# Designing a nanobody against a formylmethanofuran dehydrogenase subunit E domain

The target is a bacterial formylmethanofuran dehydrogenase subunit E domain-containing protein.

Target sequence: MSDLQQIARSTAPIVLHDELAAFLGFTPHLSYTLEDAGKFAGHLCPTVATAFEMARRALLELWADQTPERGHIKVDVASQPDSFANGPLAQVIGFVTGAAGVTGFKGIAGRFNRQNLLHFDANLTPFGSVTFTRTDTGAAVRISALGERIPGEPDMAPNMRAALSGDAEALRRFQAAWARRVKFVVEHPEQILDVQHLNPTGSRS

Starting nanobody, numbered sequentially along the chain: QVQLVESGGALVQPGGSLRLSCAASGFTQPPPYMRWYRQAPGKEREWVAGMNAENGIISYEDSVKGRFTISRDDARNTVYLQMNSLKPEDTAVYYCNVRGLRQYWGQGTQVTVSS

This is the structural model for those sequences.
């Protein structure tokens, strides 16, 4: 088992109740692992891990000791869909929370809609921030990813280039450095996430 | 309210065995994931083993796979770590951890493997 596979399996899942899944007779609770997020994204990187931990933190802040309700979360990502790593970030957050854009599930008889819950807003700042809003209460938090706080790996880029040229030892060193950055995110999310509680009207509290 | 209490740490010879216990109390809902971590002197705390209560998947860090076994006694709300074929590099404080949205840690139990 690779270092990344071990990290993905060692990271605690996020569990949500999902009333649509319960109604359709699939399961009342959905458990999302970091491995699931990696499969969904097609790769496991610091951004995928950060998005996963942002979702976990938002659910904690919005539901505390209650089980979160999947699909009852509006997600507003700062900047454009194609800015920075916003694509993978938003995909993973939507995967966990159920928030989707115009292509989301349209619902059944006016219930369980997943559309228009995930947006990209060029007016939101700072870059790398996501605002999570409970649709039932209006409670909201803004979580910012401070990726610069992940310890640097100065040899990672040269090892990556050498690995691409066929250097097997450089490949091992690159993969180890990559895994250390992902591990830092999932083991120390409090060091890279800034959490700002908002009033129901979006004001800072 | 929520408490995790580890026990079973001791001094053992290389090749020996120990069983660690983590008694959990004060949870209002069953925790979805229970884990063992360890911290050797001068090192960061590292994950050792985990058990996902939702899907039954058990995972181990590679250096302990085949030597350590995580298990659970639901009647006692207790998680165990059976450690066999112990090596000096297994010397550490071992911590029980529960993670869902919140994270809880025990106080740790010292395991020392020395000849």
């Amino acid at each position: 088992m690779s270092d990344l596979q071990q990290i993905a399996r060692s990271t605690a899942p996020i569990v949500l109740h999902d009333e649509l899944a319960a109604f359709l007779g699939f399961t009342p609770h959905l458990s999302y692992t970091l491995e699931d997020a990696g499969k969904f994204a097609g790769h496991l990187c610091p951004t995928v891990a950060t998005a996963f931990e942002m979702a976990r933190r938002a659910l904690l802040e919005l539901w505390a000791d209650q089980t979160p309700e999947r699909g009852h979360i509006k997600v507003d990502v700062a900047s454009q869909p194609d800015s920075f790593a916003n694509g993978p970030l938003a995909q993973v957050i939507g995967f966990v929370t159920g928030a989707a854009g115009v292509t989301g599930f349209k619902g059944i008889a006016g219930r369980f809609n997943r559309q228009n819950l995930l947006h990209f807003d060029a007016n939101l700042t700072p870059f790398g921030s996501v605002t999570f809003t409970r649709t039932d209460t209006g409670a909201a938090v803004r979580i910012s990813a401070l990726g610069e706080r992940i310890p640097g790996e100065p040899d990672m880029a040269p090892n990556m280039r050498a690995a691409l040229s066929g250097d097997a030892e450089a490949l091992r060193r690159f993969q180890a450095a990559w895994a250390r950055r992902v591990k830092f995110v999932v083991e120390h999310p409090e060091q890279i996430l800034d959490v700002q509680h908002l009033n129901p009207t979006g004001s800072r509290s | 309210q929520v408490q995790l209490v580890e026990s079973g740490g001791a001094l053992v010879q290389p090749g020996g065995s120990l069983r660690l216990s983590c008694a959990a109390s004060g949870f209002t809902q069953p925790p979805p994931y229970m884990r063992w971590y360890r911290q050797a002197p001068g090192k960061e705390r590292e994950w050792v083993a985990g058990m996902n209560a939702e899907n039954g998947i058990i995972s181990y860090e590679d250096s302990v796979k085949g030597r350590f076994t995580i298990s659970r006694d639901d009647a006692r709300n207790t998680v165990y770590l059976q450690m066999n074929s112990l090596k000096p590099e297994d010397t550490a404080v071992y911590y029980c951890n529960v993670r869902g949205l919140r994270q809880y840690w025990g106080q740790g139990t010292q395991v020392t493997v020395s000849s």

All structures and outcomes here come from computation, and none from experiment.

## Trial 1

What happens when the starting nanobody, our parent sequence, takes Q29V in the binding loop CDR1 and R99E in CDR3?

Prediction: The variant is predicted to bind worse. One substitution removes an amide and the other reverses a charge, but neither parent nor variant docks reliably, so no contacts explain the result.

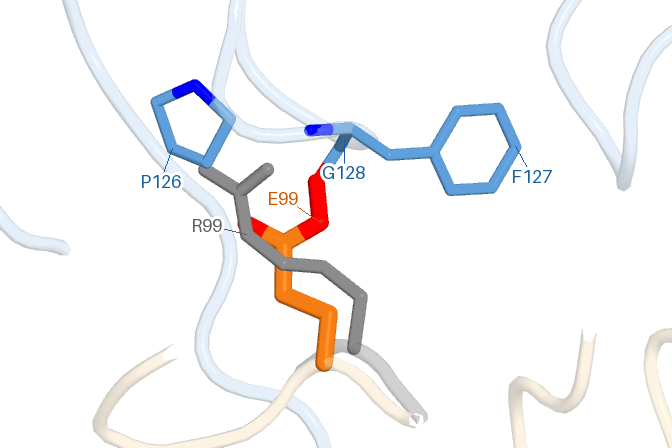
R99E near target P126, F127 and G128, with the old binder overlaid on the new pose, the old side chain gray, the new one orange and target residues blue. Only one of the repeated predictions is pictured each time, with dashes for its possible hydrogen bonds; the text goes by what most predictions agree on, which may be fewer bonds.

## Trial 2

How does CDR3 respond to R99Y with L101M?

Prediction: Predicted affinity falls. The loop trades a positive charge for an aromatic ring and a branched side chain for a flexible one. With no dependable placement before or after, the cause stays open.

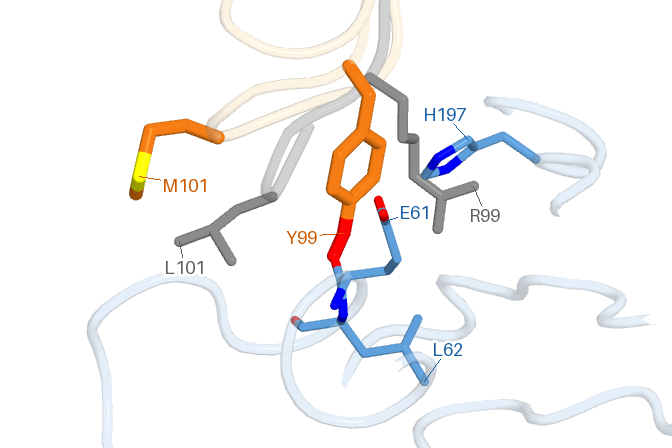
R99Y and L101M near target E61, L62 and H197, with the old binder overlaid on the new pose.

## Trial 3

What does Y33I, in CDR1, do on its own?

Prediction: This nanobody is predicted to bind worse, so the starting design remains the parent sequence. Isoleucine lacks tyrosine's ring and hydroxyl, but both binding modes are too uncertain to show whether that matters.

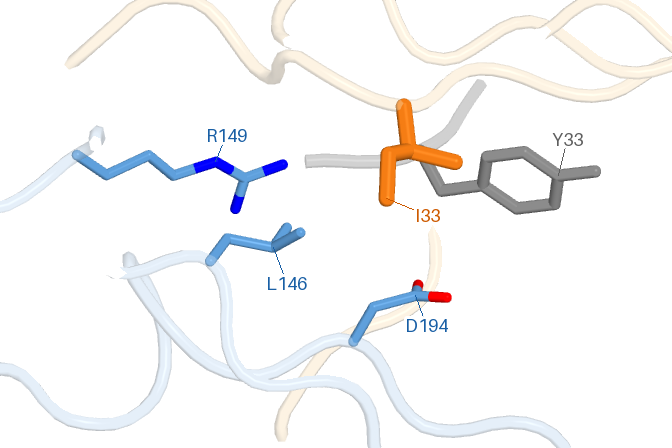
Y33I near target L146, R149 and D194, with the old binder overlaid on the new pose.

## Trial 4

What if E54I and I57D exchange the acidic and hydrophobic positions in CDR2?

Prediction: Predicted affinity rises sharply, and both substitutions enter the parent sequence. The nanobody now adopts a defined pose, with its I54 against target V15 and S31, while its D57 makes no consistent contact. Isoleucine plausibly suits the target's valine better than glutamate does, though neither substitution is tested alone.

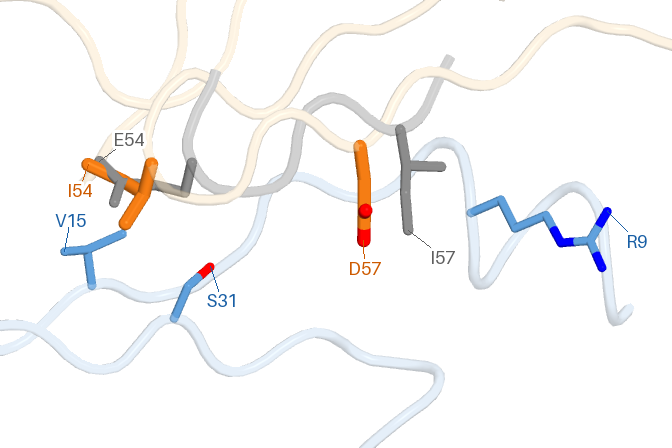
E54I and I57D with target R9, V15 and S31.

## Trial 5

What follows from N52K, also in CDR2?

Prediction: The variant is predicted to bind far worse. Binder N52 hydrogen-bonds to target S31, and with lysine there the complex loses its defined pose. A long, charged side chain may not fit where a short amide sits against the target's strand.

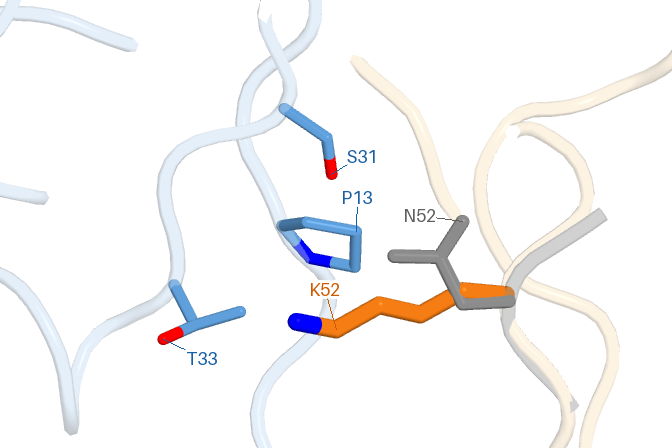
N52K overlaid on the parent's pose, with target P13, S31 and T33.

## Trial 6

What should we expect from L101I in CDR3?

Prediction: Predicted affinity falls steeply. Binder L101 nestles against target L59, L60 and P68, whereas the isoleucine variant cannot be placed reliably. Both side chains are hydrophobic and equal in size, but isoleucine branches closer to the backbone, which suggests that shape matters here.

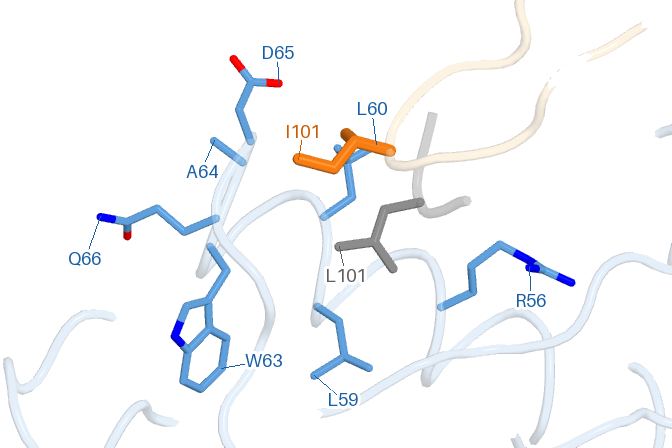
L101I overlaid on the parent's pose, with target R56, L59, L60 and W63.

## Trial 7

How do P32I in CDR1 and L101W in CDR3 fare together?

Prediction: The nanobody is predicted to bind much worse. In the parent, its P32 rests on target V15 and its L101 on the leucine-rich patch, while the variant has no settled pose. Tryptophan may be too bulky, or losing proline may loosen CDR1.

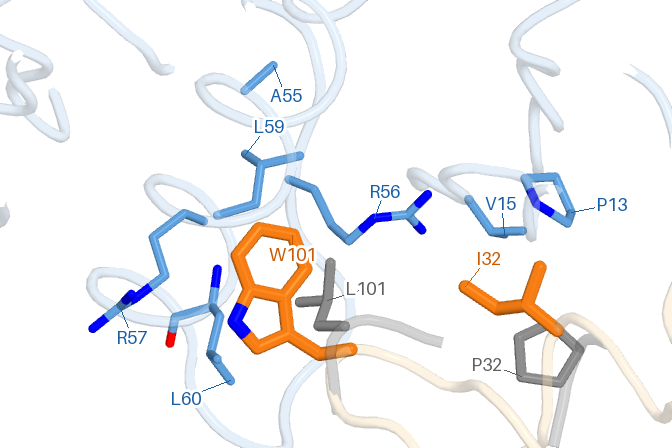
P32I and L101W overlaid on the parent's pose, with target P13, V15, L59 and L60.

## Trial 8

What if two CDR3 arginines become leucines, through R99L and R102L?

Prediction: There is a large fall in predicted affinity. Binder R99 lies against target A12 and R56, forming a salt bridge to target E53 despite the like charge of R56. Binder R102 leans on target L60 and pairs with D65. Leucine can make neither salt bridge, which may be why docking becomes uncertain, but the two effects cannot be separated.

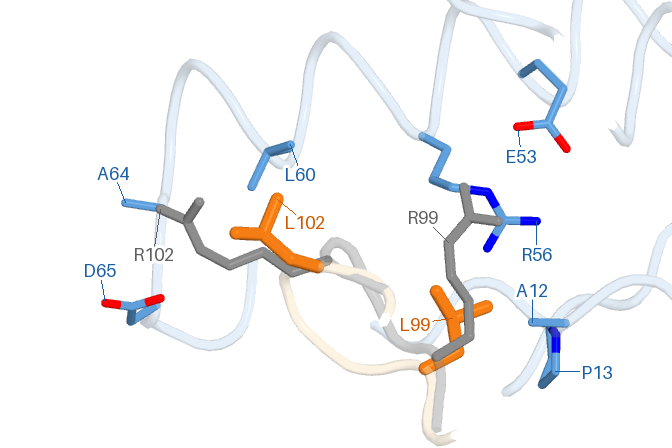
R99L and R102L overlaid on the parent's pose, with target E53, R56, L60 and D65.

## Trial 9

Where do A53L in CDR2 and G100T in CDR3 lead?

Prediction: This design is predicted to bind far worse. Binder position 53 has no lasting contact either way. The backbone hydrogen bond from binder G100 to target R56 disappears, and binder I54 loses target S31. Glycine may allow a loop shape that threonine resists, although A53L could also contribute.

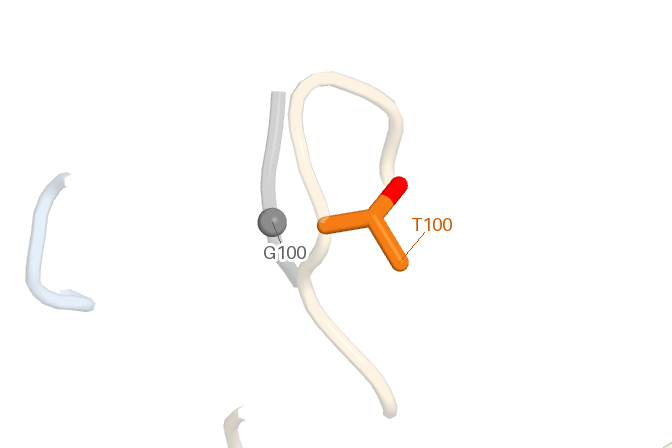
G100T, with no target residue close enough to be drawn.

## Trial 10

What does R99E in CDR3 do alone, in the present parent sequence?

Prediction: Predicted affinity rises, and the substitution is carried forward. Binder E99 keeps the contact with target A12, gives up the bridge to target E53, and forms one with target R56. Turning repulsion from R56 into attraction probably explains the gain. Elsewhere, binder P32 gains target P13 and binder Y33 gains S10, while binder W47 loses Q6 and binder D57 nears the like-charged target E35.

Trial 1 includes the same substitution, but alongside Q29V and without a defined pose, so the benefit appears to depend on context.

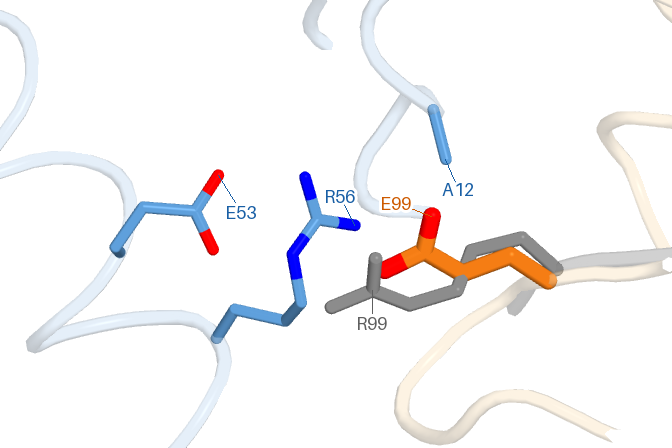
R99E with target A12, E53 and R56.

## Trial 11

What comes of combining S59D in CDR2 with L101G in CDR3?

Prediction: Predicted affinity falls a long way. Binder S59 hydrogen-bonds to target Q6 and binder L101 covers target L59, L60 and P68, but the variant finds no reliable pose. Glycine has no side chain to cover that patch, a likely cost, though the new aspartate may share responsibility.

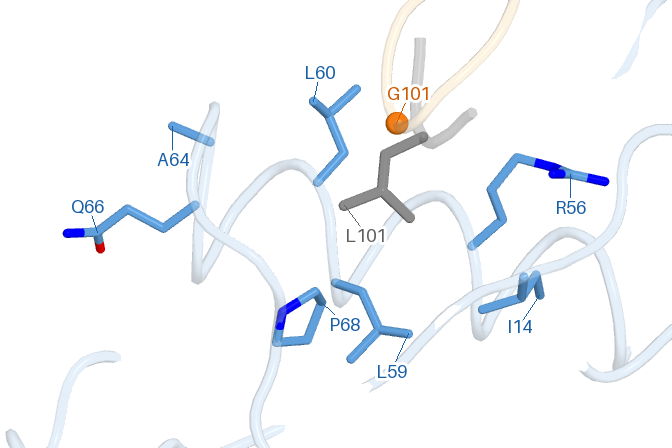
L101G overlaid on the parent's pose, with target L59, L60 and P68.

## Trial 12

How does CDR1 take P32D with R35S?

Prediction: The result is predicted to bind much worse. Binder P32 sits against target P13 and V15, and binder R35 hydrogen-bonds to the backbone of target S10. After the substitutions, placement is uncertain. Aspartate may be unwelcome on a nonpolar surface, and serine may be too short to reach that backbone.

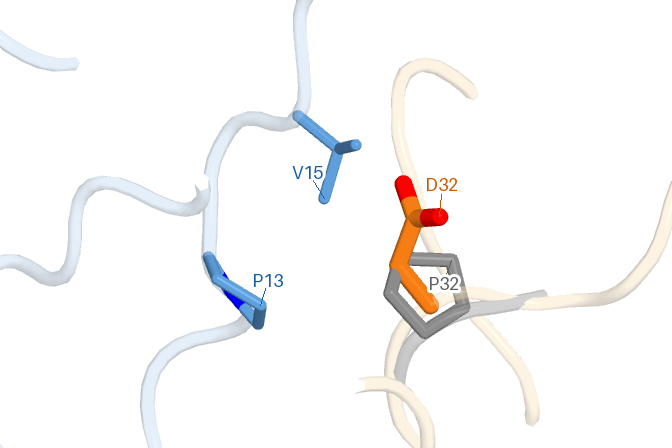
P32D with target P13 and V15.

## Trial 13

And what about P32G in CDR1 with N52R in CDR2?

Prediction: Predicted affinity falls sharply. Binder P32 contacts target P13 and V15, while binder N52 now only grazes target P13 and T33. The variant has no clear binding mode. Glycine may sacrifice packing and rigidity, and arginine, like lysine earlier, may be too long for position 52.

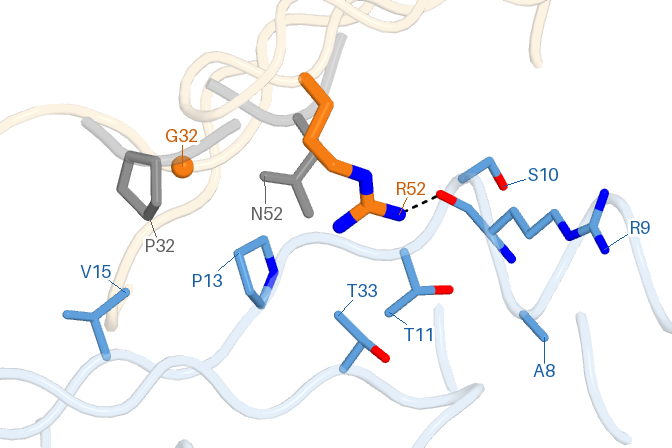
P32G and N52R with target R9, P13, V15 and T33.

## Trial 14

What is the effect of two aromatic substitutions, T28Y in CDR1 and D57W in CDR2?

Prediction: The variant is predicted to bind far worse. In this parent, binder T28 hydrogen-bonds to the backbone of target D65, and binder D57 lies against target R9 in a salt bridge. Tryptophan removes the like charge near target E35 but cannot keep that bridge. Lost polar contacts or added bulk at either site could explain why the pose becomes undefined.

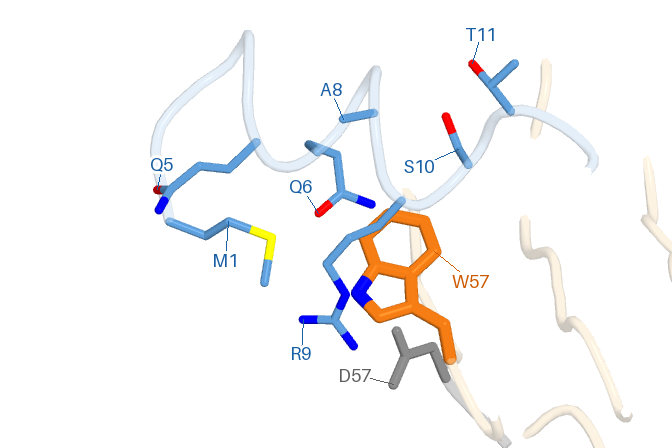
D57W overlaid on the parent's pose, with target Q5, Q6, R9 and S10.

## Trial 15

What happens with Y33M in CDR1 and I58T in CDR2?

Prediction: The nanobody is predicted to bind better, and both substitutions are kept. Binder M33 retains tyrosine's packing against target S10, A12 and P13 but loses its hydrogen bond to the R9 backbone. Binder position 58 only brushes target R9 before and after, and framework Y60 gains a backbone hydrogen bond to target Q6. Flexible methionine may let the surfaces settle together, but neither substitution can be credited alone.

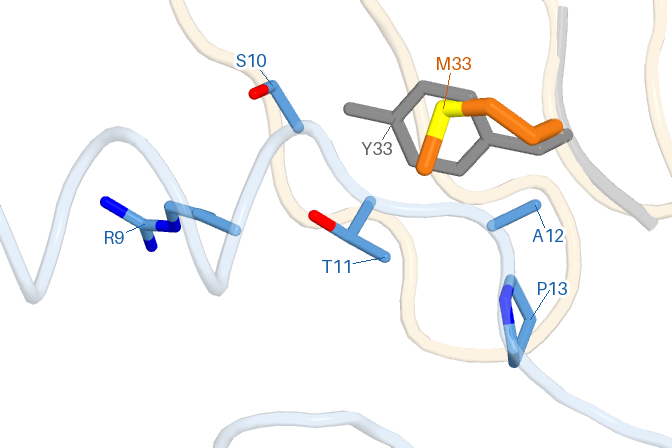
Y33M with target R9, S10, A12 and P13.

## What does this target want from a binder?

The best design carries Y33M, E54I, I57D, I58T and R99E. It has a confidently modelled interface and is predicted to bind far better than the start.

Final sequence: QVQLVESGGALVQPGGSLRLSCAASGFTQPPPMMRWYRQAPGKEREWVAGMNAINGDTSYEDSVKGRFTISRDDARNTVYLQMNSLKPEDTAVYYCNVEGLRQYWGQGTQVTVSS

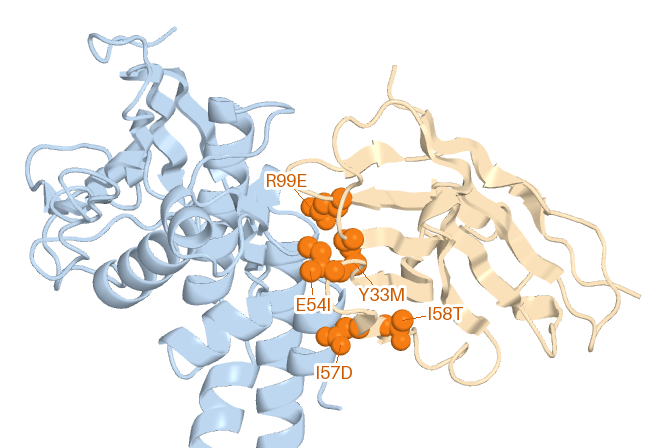
The whole final complex, with the target pale blue, the binder pale orange and side chains that differ from the start as orange spheres.

In CDR3, the predictions favor matched charges around a hydrophobic contact. Binder E99 pairs with target R56, G100 bonds to R56 through its backbone, L101 covers target L59, L60 and P68, and R102 pairs with target D65.

In CDR1 and CDR2, they favor nonpolar side chains at binder P32 and M33, over target A12, P13 and V15, and at binder I54, against target S31. A compact N52 fits beside target P13. Binder R35, D57 and Y60 add polar links to target S10, R9 and Q6 respectively, and framework W47 rests against S10.

Single substitutions argue most directly against arginine at binder position 99, lysine at 52 and isoleucine at 101. With less certainty, paired substitutions also disfavor replacing P32, G100 or R102, putting glycine or tryptophan at 101, and adding aromatic bulk at 28 and 57.